# Mutating an antibody Fv against a DUF2384 domain-containing protein

The target, a DUF2384 domain-containing protein from Hyphomicrobiales: MSLTRDDVVRILGPVDDQTIAQVIGIGATPDELAEARAWVVNDESMIGMGRPLATGRVLQLVEILESVEEEAFGTEER

The starting Fv: VH: QVQLVQSGAEVKKPGSSVKVSCKVSGGPFSGIAINWVRQAPGQGLEWMGRIYTLTGITNYAQKFQGRVTITADESTSTAYMELSSLRSEDTAVYYCARDERYRHIDIWGQGTMVTVSS VL: DIQMTQSPSSLSASVGDRVTITCQASQDIRNYLNWYQHKPGKAPNLLISDATNLQTGVPSRFSGSGSGTHFTFTISSLQPEDIATYYCQHDYRRSAYTFGQGTKLEIK

Folding the sequences together gives this model.
């Protein structure tokens, strides 16, 4: 299943149209976007849960999310 | 062991451009960010911008927006920083630096002296 | 861009002294604050990440504290090899990073 604009806003919160287009352009699933967000928010929690390091589409999504200043998906203490 | 090896010193005239290279060896080039930081004589460290190496996405400090271009070539594991319309105040040591997993800068290149004089 | 203001700009201290440097951010940056040591002719060296996390191989006399907008870097007992310029730097919200102006540390 592919991401819709509504999926992106649901998972990330309000983000600008350029970010939505970049995310959709990766061709990832909603689960892959949720995983990318989890890595961006707190990768130490992901490592502690034994999750494999991000690769492929998830890593591309991580780079997109890391590149933007977005208040909506906030940052947790690292 | 991971190293960032930069191109050699440059002497440039005002109004010209400079392009500094930064080769990553002994570690992955994909999935990192390469940052560029400079230090003018008697001044502090100044972040210029970064590139995310997988997607090629860049961010620039506002001060350098419009004058700096950062690029990456995955096939040669090399990032580049080009600064245009050089002025004497652009005389500085330019560093590239790695940010693995997009956490914090952990490894620095050796620095490249760029001198701008008439 | 988020502004980082360090204090003091320079500092003279004796071997064995406790040294304190402060850094203030123009907005709340949570704990996204790093401390670097920079010696002439060398690349900067990361000492502390995320306000408090001492990097591997960095002596325990170095420490950091704070969150939000006000941060403190401490050397508990100054050693001769600690002569350097020290910088704070933020990596908050995937924004443009900025460094403080630096604090030049000298031995009296």
């Amino acid at each position: 299943m592919s991401l819709t604009r509504d999926d992106v806003v649901r998972i990330l919160g309000p983000v600008d149209d350029q970010t939505i287009a970049q995310v959709i352009g990766i061709g990832a699933t909603p689960d892959e976007l949720a995983e990318a967000r989890a890595w961006v928010v707190n990768d130490e929690s992901m490592i502690g849960m034994g999750r494999p390091l991000a690769t492929g589409r998830v890593l591309q999504l991580v780079e997109i999310l890391e590149s933007v200043e977005e208040e909506a998906f906030g940052t947790e203490e690292r | 062991q991971v190293q960032l090896v930069q191109s050699g010193a440059e002497v440039k005239k005002p109004g010209s451009s400079v392009k500094v290279s930064c080769k990553v060896s002994g570690g992955p080039f994909s999935g990192i960010a390469i940052n560029w930081v400079r230090q003018a004589p008697g001044q502090g460290l100044e972040w210029m911008g970064r590139i995310y190496t997988l997607t090629g996405i860049t961010n620039y400090a506002q001060k350098f927006q419009g004058r700096v271009t950062i690029t990456a070539d995955e096939s040669t594991s090399t990032a580049y920083m080009e600064l245009s319309s050089l002025r004497s105040e652009d005389t500085a040591v330019y560093y590239c630096a790695r940010d693995e997993r997009y956490r914090h800068i952990d490894i620095w290149g050796q620095g490249t002296m760029v001198t701008v004089s008439s | 861009d988020i502004q980082m203001t360090q204090s003091p700009s320079s500092l003279s201290a004796s071997v064995g002294d406790r040294v304190t440097i402060t850094c203030q951010a123009s907005q709340d940056i949570r704990n996204y604050l790093n401390w670097y040591q920079h010696k002439p002719g060398k690349a900067p060296n990361l000492l502390i990440s995320d306000a408090t996390n001492l990097q591997t191989g960095v002596p325990s006399r170095f420490s950091g504290s704070g969150s939000g907008t006000h941060f403190t870097f401490t050397i508990s007992s100054l050693q001769p090899e600690d002569i350097a310029t020290y910088y704070c730097q933020h990596d908050y919200r995937r924004s443009a990073y900025t460094f403080g102006q630096g604090t030049k540390l000298e031995i009296k």

The site was largely helical and rich in acidic residues. On the binder, CDR-H2 and VH Tyr102 gathered around the target's Glu63, VH Arg101 paired with its Asp43, and CDR-L3 met its Glu66, Glu69 and Glu71.

Binder residues carry a VH or VL label, unlabelled residues belong to the target, and numbering runs sequentially along each chain. Every structure and effect on binding was predicted by a model, and none was measured. Each trial was built on, and compared with, the best design so far, called the template.

## Trial 1: VH Thr55 to Ile

Mutating VH Thr55 to Ile decreased predicted affinity. This CDR-H2 threonine had touched Gln60 and hydrogen-bonded to Glu63 through both backbone and side chain. Isoleucine lacks the hydroxyl, a plausible cause, although the variant could not be placed reliably.

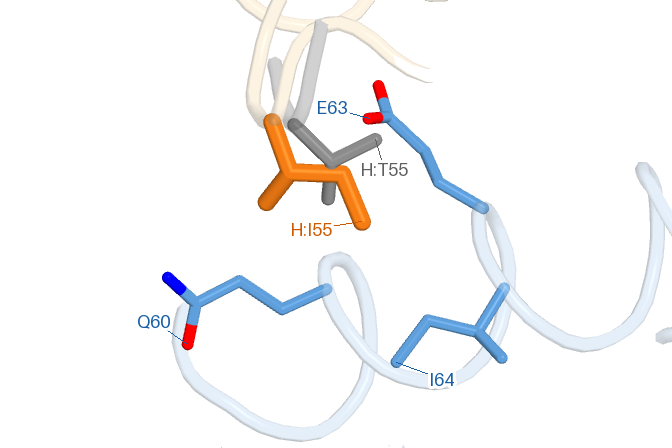
VH Thr55 to Ile near Gln60, Glu63 and Ile64, with the old side chain gray, the new one orange and target residues blue. These views use one predicted model apiece and draw its polar contacts as dashes; the text goes by what most predictions agree on, which may be fewer bonds.

## Trial 2: VH Ile32 to Lys, VL Arg94 to Gly, VL Ser95 to Gln

With VH Ile32 to Lys, VL Arg94 to Gly and VL Ser95 to Gln, the design ranked better and became the template. VH Lys32, like the isoleucine, only grazed Glu63. In CDR-L3, VL Gly94 traded the arginine's Val40 contacts and Glu66 salt bridge for a backbone-to-backbone hydrogen bond with Glu66. VL Gln95 hydrogen-bonded to Glu69, which serine had merely touched.

The pose shifted, breaking hydrogen bonds from VH Tyr52, VH Asn59 and VL Arg30 to the target's backbone, while VL Arg30, VL Tyr32 and VL Arg93 engaged Glu70. Better pairing with this acid may explain the gain, but the trial isolated no single mutation.

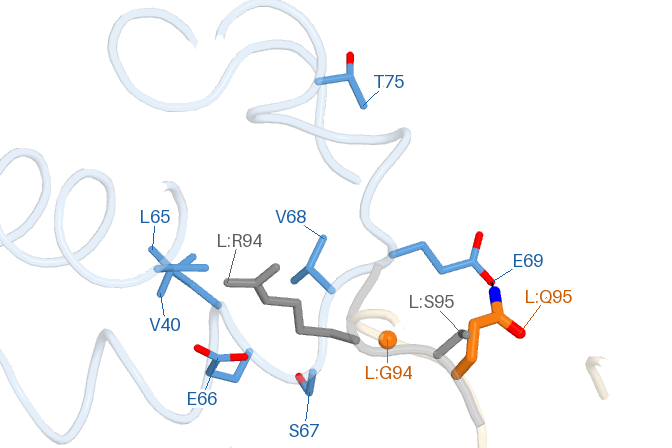
VL Arg94 to Gly and VL Ser95 to Gln near Val40, Glu66 and Glu69.

## Trial 3: VH Thr55 to Ile

On the new template, VH Thr55 to Ile ranked far worse. Threonine had kept its hydrogen bonds to Glu63 through the shift, and isoleucine again gave no trustworthy structure. The carboxylate probably needed a donor here.

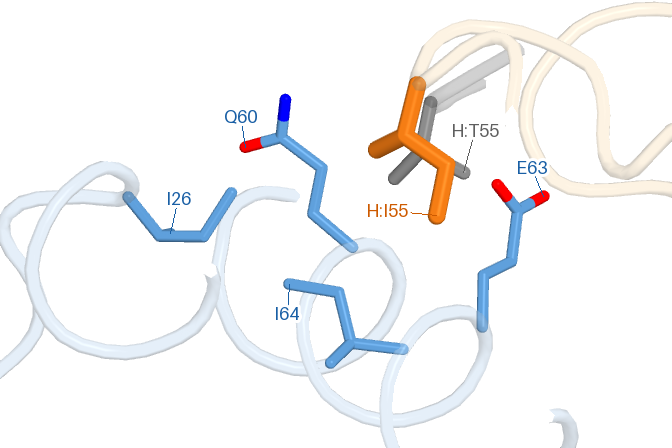
VH Thr55 to Ile, overlaid on the earlier pose, near Gln60, Glu63 and Ile64.

## Trial 4: VH Lys32 to His, VL Tyr92 to Asn, VL Arg93 to Trp

Predicted affinity decreased sharply with VH Lys32 to His, VL Tyr92 to Asn and VL Arg93 to Trp. VH Lys32 had made little contact, whereas VL Tyr92 had hydrogen-bonded to Glu71. VL Arg93 had formed a salt bridge with Glu70 and hydrogen bonds to the backbone of Val68 and Phe73. Neutral, rigid tryptophan seemed unlikely to sustain that network, though no dependable pose emerged.

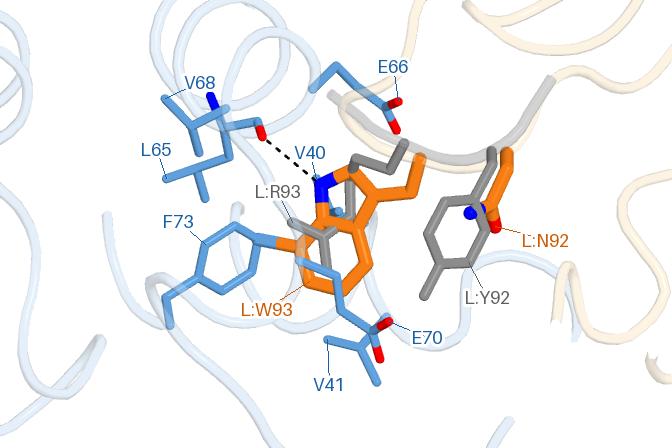
VL Arg93 to Trp and VL Tyr92 to Asn near Val40, Glu70 and Phe73.

## Trial 5: VH Tyr52 to Asn, VH Thr55 to Ser, VL Tyr32 to Trp

Combining VH Tyr52 to Asn, VH Thr55 to Ser and VL Tyr32 to Trp greatly decreased predicted affinity. VH Tyr52 had rested against Glu63 and Glu66, and VL Tyr32 had hydrogen-bonded to Glu70. Serine kept a hydroxyl, so the lost tyrosines were reasonable suspects, but the pose was too uncertain to tell.

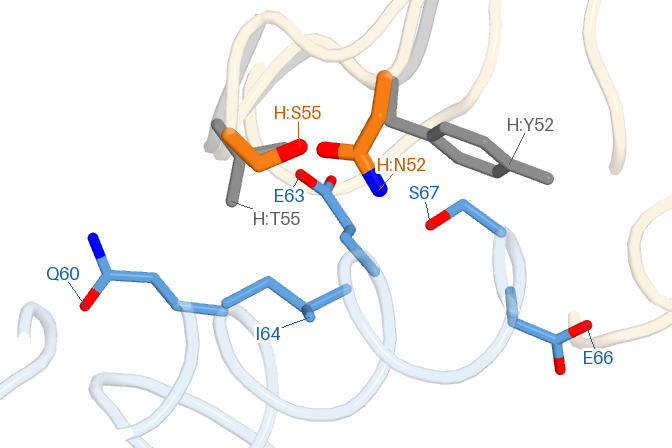
VH Tyr52 to Asn and VH Thr55 to Ser, overlaid on the earlier pose, near Glu63 and Glu66.

## Trial 6: VH Thr55 to Ile, VL Gly94 to Arg, VL Gln95 to Ser

VH Thr55 to Ile, joined by the reversions VL Gly94 to Arg and VL Gln95 to Ser, ranked far worse. VH Ile55 kept the backbone hydrogen bond to Glu63 but lacked the side-chain one. In a shifted pose, VL Arg94 reached Val40 and Phe73, while VL Ser95 let go of Glu69, and VL Arg30 and VL Tyr32 lost their bonds to Glu70. The arginine's contacts apparently could not repay those polar losses.

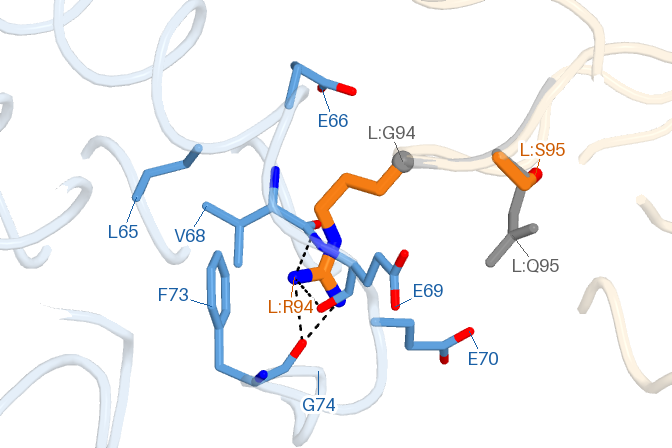
VL Gly94 to Arg and VL Gln95 to Ser near Glu66, Glu69 and Phe73, with the old binder overlaid on the new pose.

## Trial 7: VH Lys32 to Asn, VH Thr55 to Asn, VL Tyr32 to Asp

A large decrease in predicted affinity followed VH Lys32 to Asn, VH Thr55 to Asn and VL Tyr32 to Asp. These mutations replaced hydrogen-bond partners of Glu63 and Glu70 and made the binder more negative. Repulsion between VL Asp32 and Glu70 was plausible, though no reliable structure showed it.

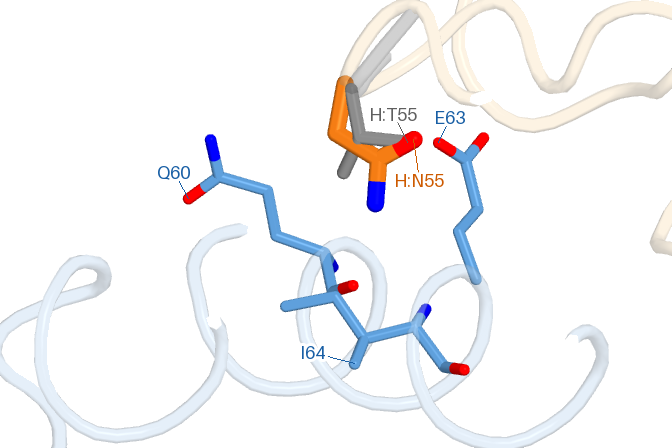
VH Thr55 to Asn, overlaid on the earlier pose, near Gln60, Glu63 and Ile64.

## Trial 8: VH Leu54 to Tyr

The VH Leu54 to Tyr variant ranked worse. Tyrosine kept this CDR-H2 position's contacts with Leu59, Gln60 and Glu63 and added Gly56. However, VH Arg101 lost its Asp43 salt bridge and VH Tyr102 its hold on Glu63. The bulkier ring may have unsettled CDR-H3, outweighing a new salt bridge between VL Asp50 and Arg78.

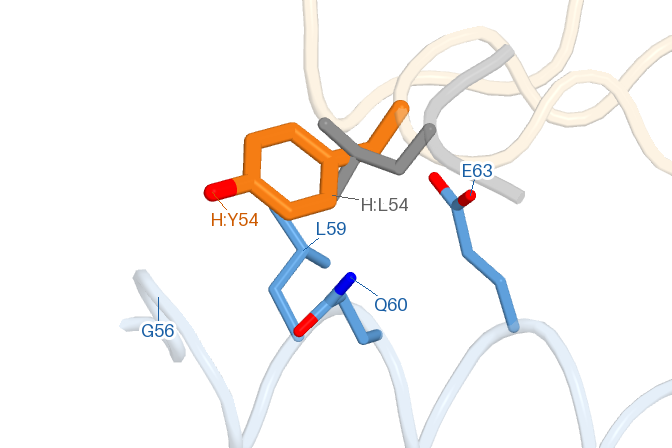
VH Leu54 to Tyr near Gly56, Leu59, Gln60 and Glu63.

## Trial 9: VH Arg101 to Gln, VH Arg103 to Tyr, VL Arg93 to Tyr

Together, VH Arg101 to Gln, VH Arg103 to Tyr and VL Arg93 to Tyr decreased predicted affinity steeply. VH Arg103 had lacked a stable partner, but VH Arg101 had paired with Asp43 and VL Arg93 with Glu70. The variant found no convincing placement, probably because it shed positive charges that had complemented the site.

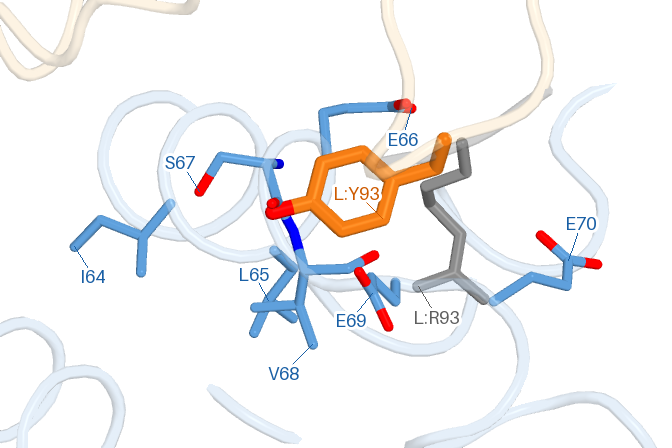
VL Arg93 to Tyr, overlaid on the earlier pose, near Glu66, Val68 and Glu70.

## Trial 10: VH Ile57 to Tyr

Changing VH Ile57 to Tyr made the design rank far worse. Isoleucine had made a hydrophobic contact from CDR-H2 to Ile64. Tyrosine retained it and also reached Gln22, so the contacts did not explain the drop.

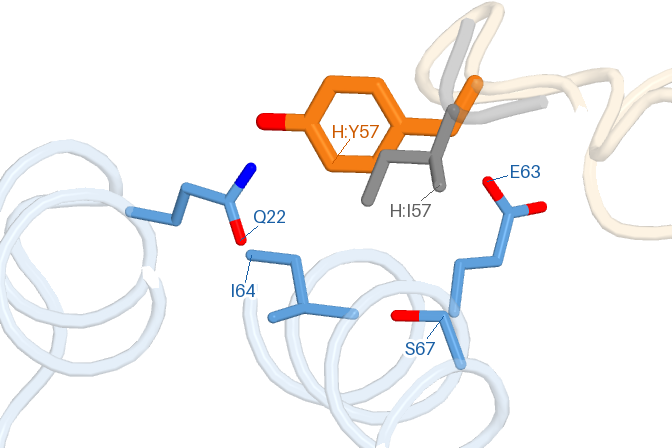
VH Ile57 to Tyr near Gln22 and Ile64.

## Trial 11: VH Tyr52 to Phe, VH Thr55 to Gly, VH Arg103 to Gly

The design carrying VH Tyr52 to Phe, VH Thr55 to Gly and VH Arg103 to Gly ranked far worse. Its pose was unresolved. Phenylalanine preserved the ring that had lain against Glu63 and Glu66, but the threonine hydroxyl serving Glu63 was gone, and the glycines may have loosened both loops.

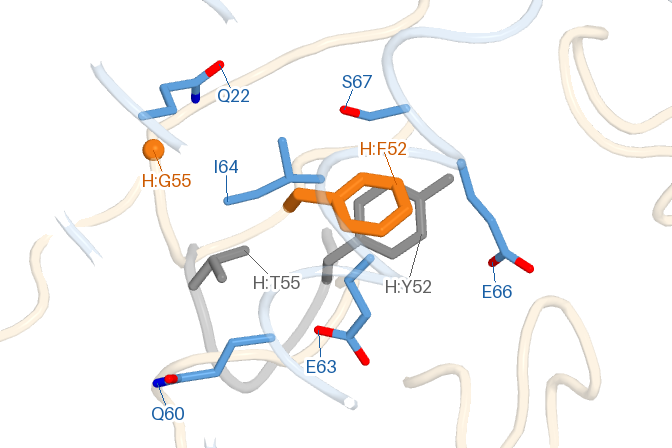
VH Tyr52 to Phe and VH Thr55 to Gly near Gln60, Glu63 and Glu66.

## Trial 12: VL Gly94 to Arg

Reverting VL Gly94 to Arg alone decreased predicted affinity. Arginine lay against Leu65, Glu66, Val68 and Phe73 but lacked glycine's backbone hydrogen bond. VL Tyr32 left Glu70 and VL Arg93 left Glu66, although VH Tyr52 and VH Arg103 regained polar contacts. This suggested that glycine had contributed in trial 2, perhaps by leaving room for its neighbours.

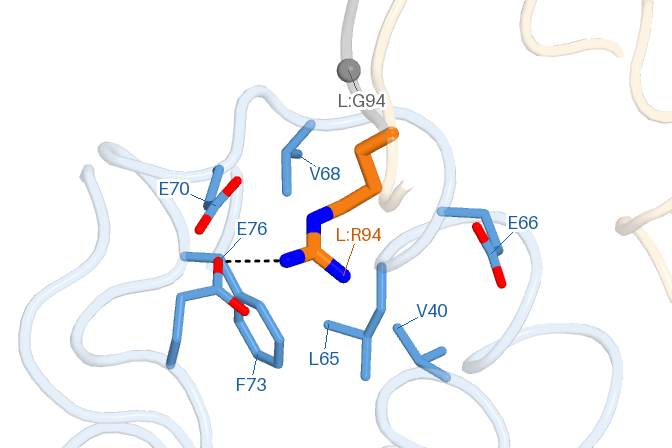
VL Gly94 to Arg near Leu65, Glu66, Val68 and Phe73.

## Trial 13: VH Leu54 to Val

Predicted affinity increased with VH Leu54 to Val, and this variant became the template. Valine preserved the packing against Leu59 and Gln60 and the backbone hydrogen bond to Glu63, and now also nestled against that glutamate. Given tyrosine's result, a compact side chain seemed to seat the loop best.

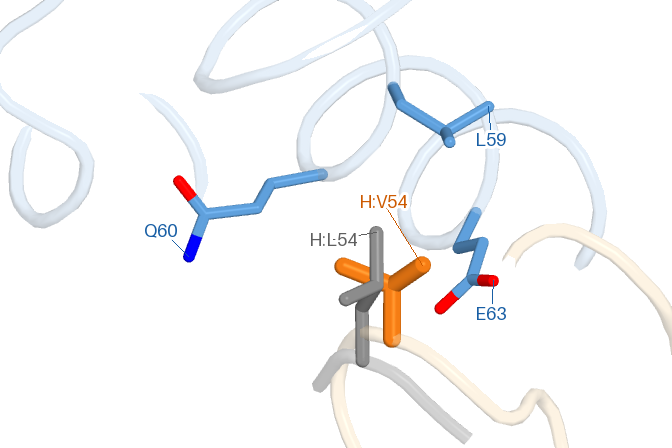
VH Leu54 to Val near Leu59, Gln60 and Glu63.

## Trial 14: VL Tyr92 to Lys

The mutation VL Tyr92 to Lys ranked worse. Tyrosine had covered Glu70 and Glu71 and hydrogen-bonded to the latter, whereas lysine made only a salt bridge with Glu71. VH Arg101 also lost Asp43 and Ile47. Even beside two acids, added charge apparently could not replace the ring's packing.

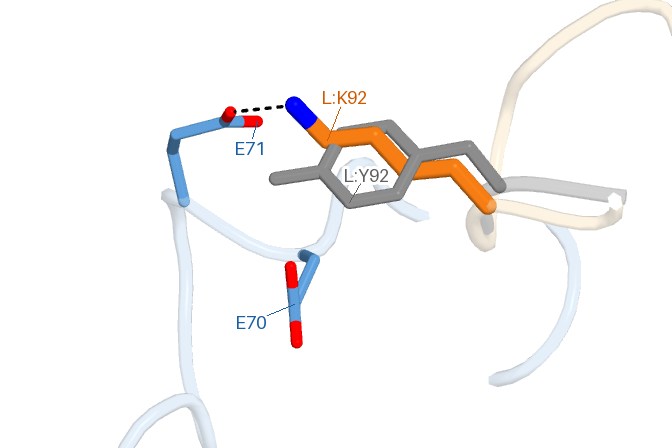
VL Tyr92 to Lys near Glu70 and Glu71.

## Trial 15: VH Val54 to Leu, VH Tyr102 to Glu, VL Gly94 to Arg

With VH Val54 to Leu, VH Tyr102 to Glu and VL Gly94 to Arg, predicted affinity decreased greatly. In CDR-H3, VH Tyr102 had spanned Leu59, Val62, Glu63 and Glu66 and hydrogen-bonded to Glu63. Glutamate, possibly repelled, only brushed Trp39 and Asp43. VH Leu54 kept valine's contacts and VL Arg94 added packing, but the pose moved and CDR-L1 lost its bonds to Glu70. Both reversions restored less favored residues, so the glutamate could not take all the blame.

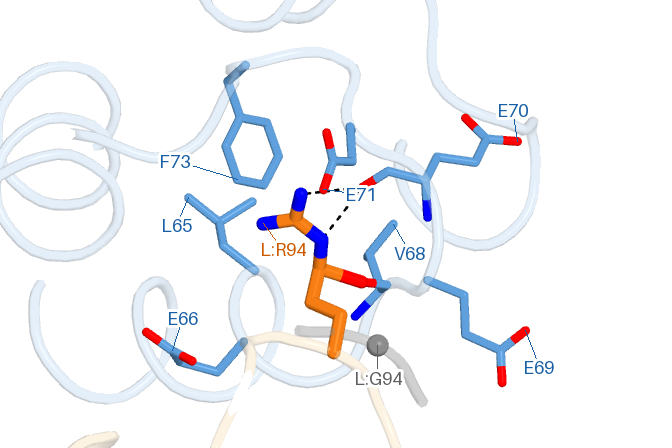
VL Gly94 to Arg near Glu66, Val68, Glu70 and Phe73.

## Trial 16: VH Tyr52 to Leu, VH Tyr102 to Met, VL Tyr92 to Phe

VH Tyr52 to Leu, VH Tyr102 to Met and VL Tyr92 to Phe together ranked worse. VH Leu52 no longer reached Glu66, VH Met102 lost Leu59, Val62 and the hydrogen bond to Glu63, and VL Phe92 lost Glu71. New contacts, including a salt bridge from VH Arg103 to Glu66, seemingly did not offset the tyrosines' reach and hydroxyls.

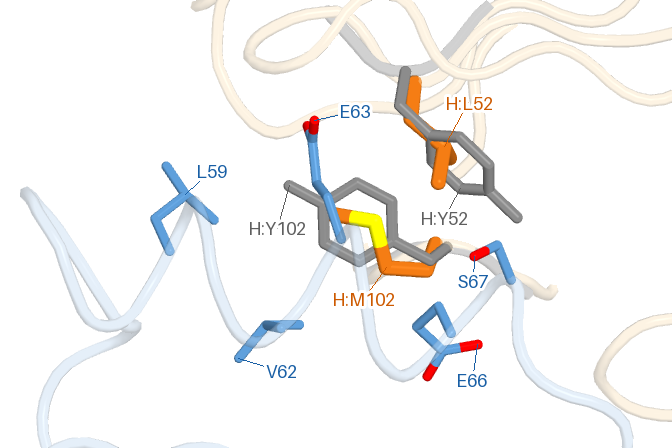
VH Tyr102 to Met and VH Tyr52 to Leu near Leu59, Val62, Glu63 and Glu66.

## Trial 17: VH Arg101 to Asn, VH Tyr102 to Gly, VL Arg93 to Phe

Introducing VH Arg101 to Asn, VH Tyr102 to Gly and VL Arg93 to Phe sharply decreased predicted affinity. Side chains that had engaged Asp43, Glu63 and Glu70 disappeared at once, which probably explained why no credible pose remained.

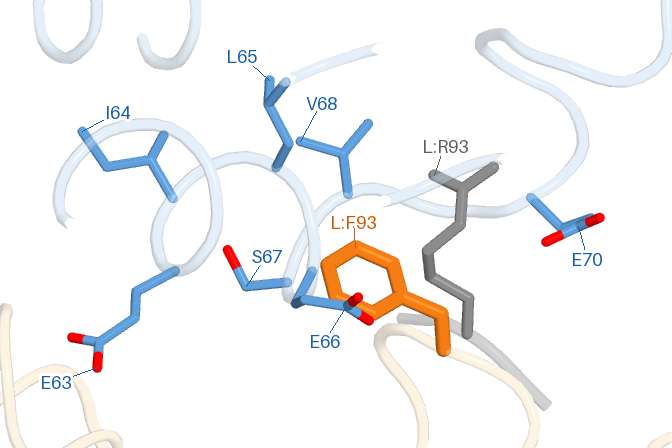
VL Arg93 to Phe, overlaid on the earlier pose, near Glu66, Val68 and Glu70.

## The final design

The best design came from trial 13 and carried VH Ile32 to Lys, VH Leu54 to Val, VL Arg94 to Gly and VL Ser95 to Gln. It ranked far better than the start, and its interface was predicted with moderate confidence.

The final Fv: VH: QVQLVQSGAEVKKPGSSVKVSCKVSGGPFSGKAINWVRQAPGQGLEWMGRIYTVTGITNYAQKFQGRVTITADESTSTAYMELSSLRSEDTAVYYCARDERYRHIDIWGQGTMVTVSS VL: DIQMTQSPSSLSASVGDRVTITCQASQDIRNYLNWYQHKPGKAPNLLISDATNLQTGVPSRFSGSGSGTHFTFTISSLQPEDIATYYCQHDYRGQAYTFGQGTKLEIK

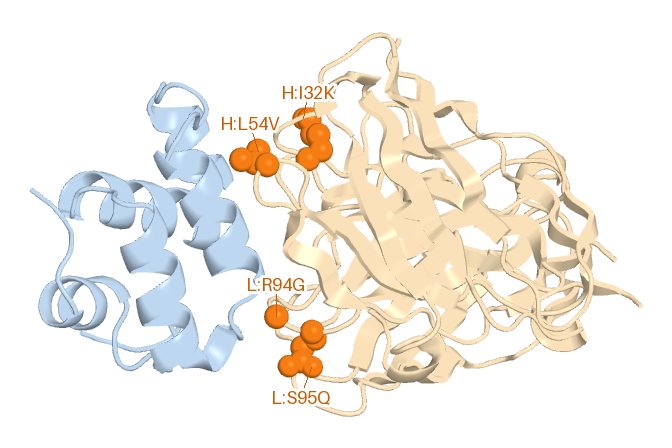
The final complex, with the target pale blue, the binder pale orange and side chains that differ from the start as orange spheres.

## What this target wants from a binder

The predictions favored hydrogen-bond donors and well-placed positive charges around the target's acids. VH Thr55 and VH Tyr102 supplied hydroxyls to Glu63, VL Arg30, VL Tyr32 and VL Arg93 surrounded Glu70, and VH Arg101 paired with Asp43. VH Tyr52 and VL Tyr92 added aromatic packing. Of these positions, only VH 55 and VL 92 were tested alone, so support for the others was less direct.

Small residues were preferred at VH 54 (valine) and VL 94 (glycine), and isoleucine suited VH 57. The predictions argued against tyrosine at VH 54 or VH 57, isoleucine at VH 55, and combinations that removed interface arginines or introduced acids. Positive charge was not enough by itself, since lysine at VL 92 and arginine at VL 94 each decreased predicted affinity.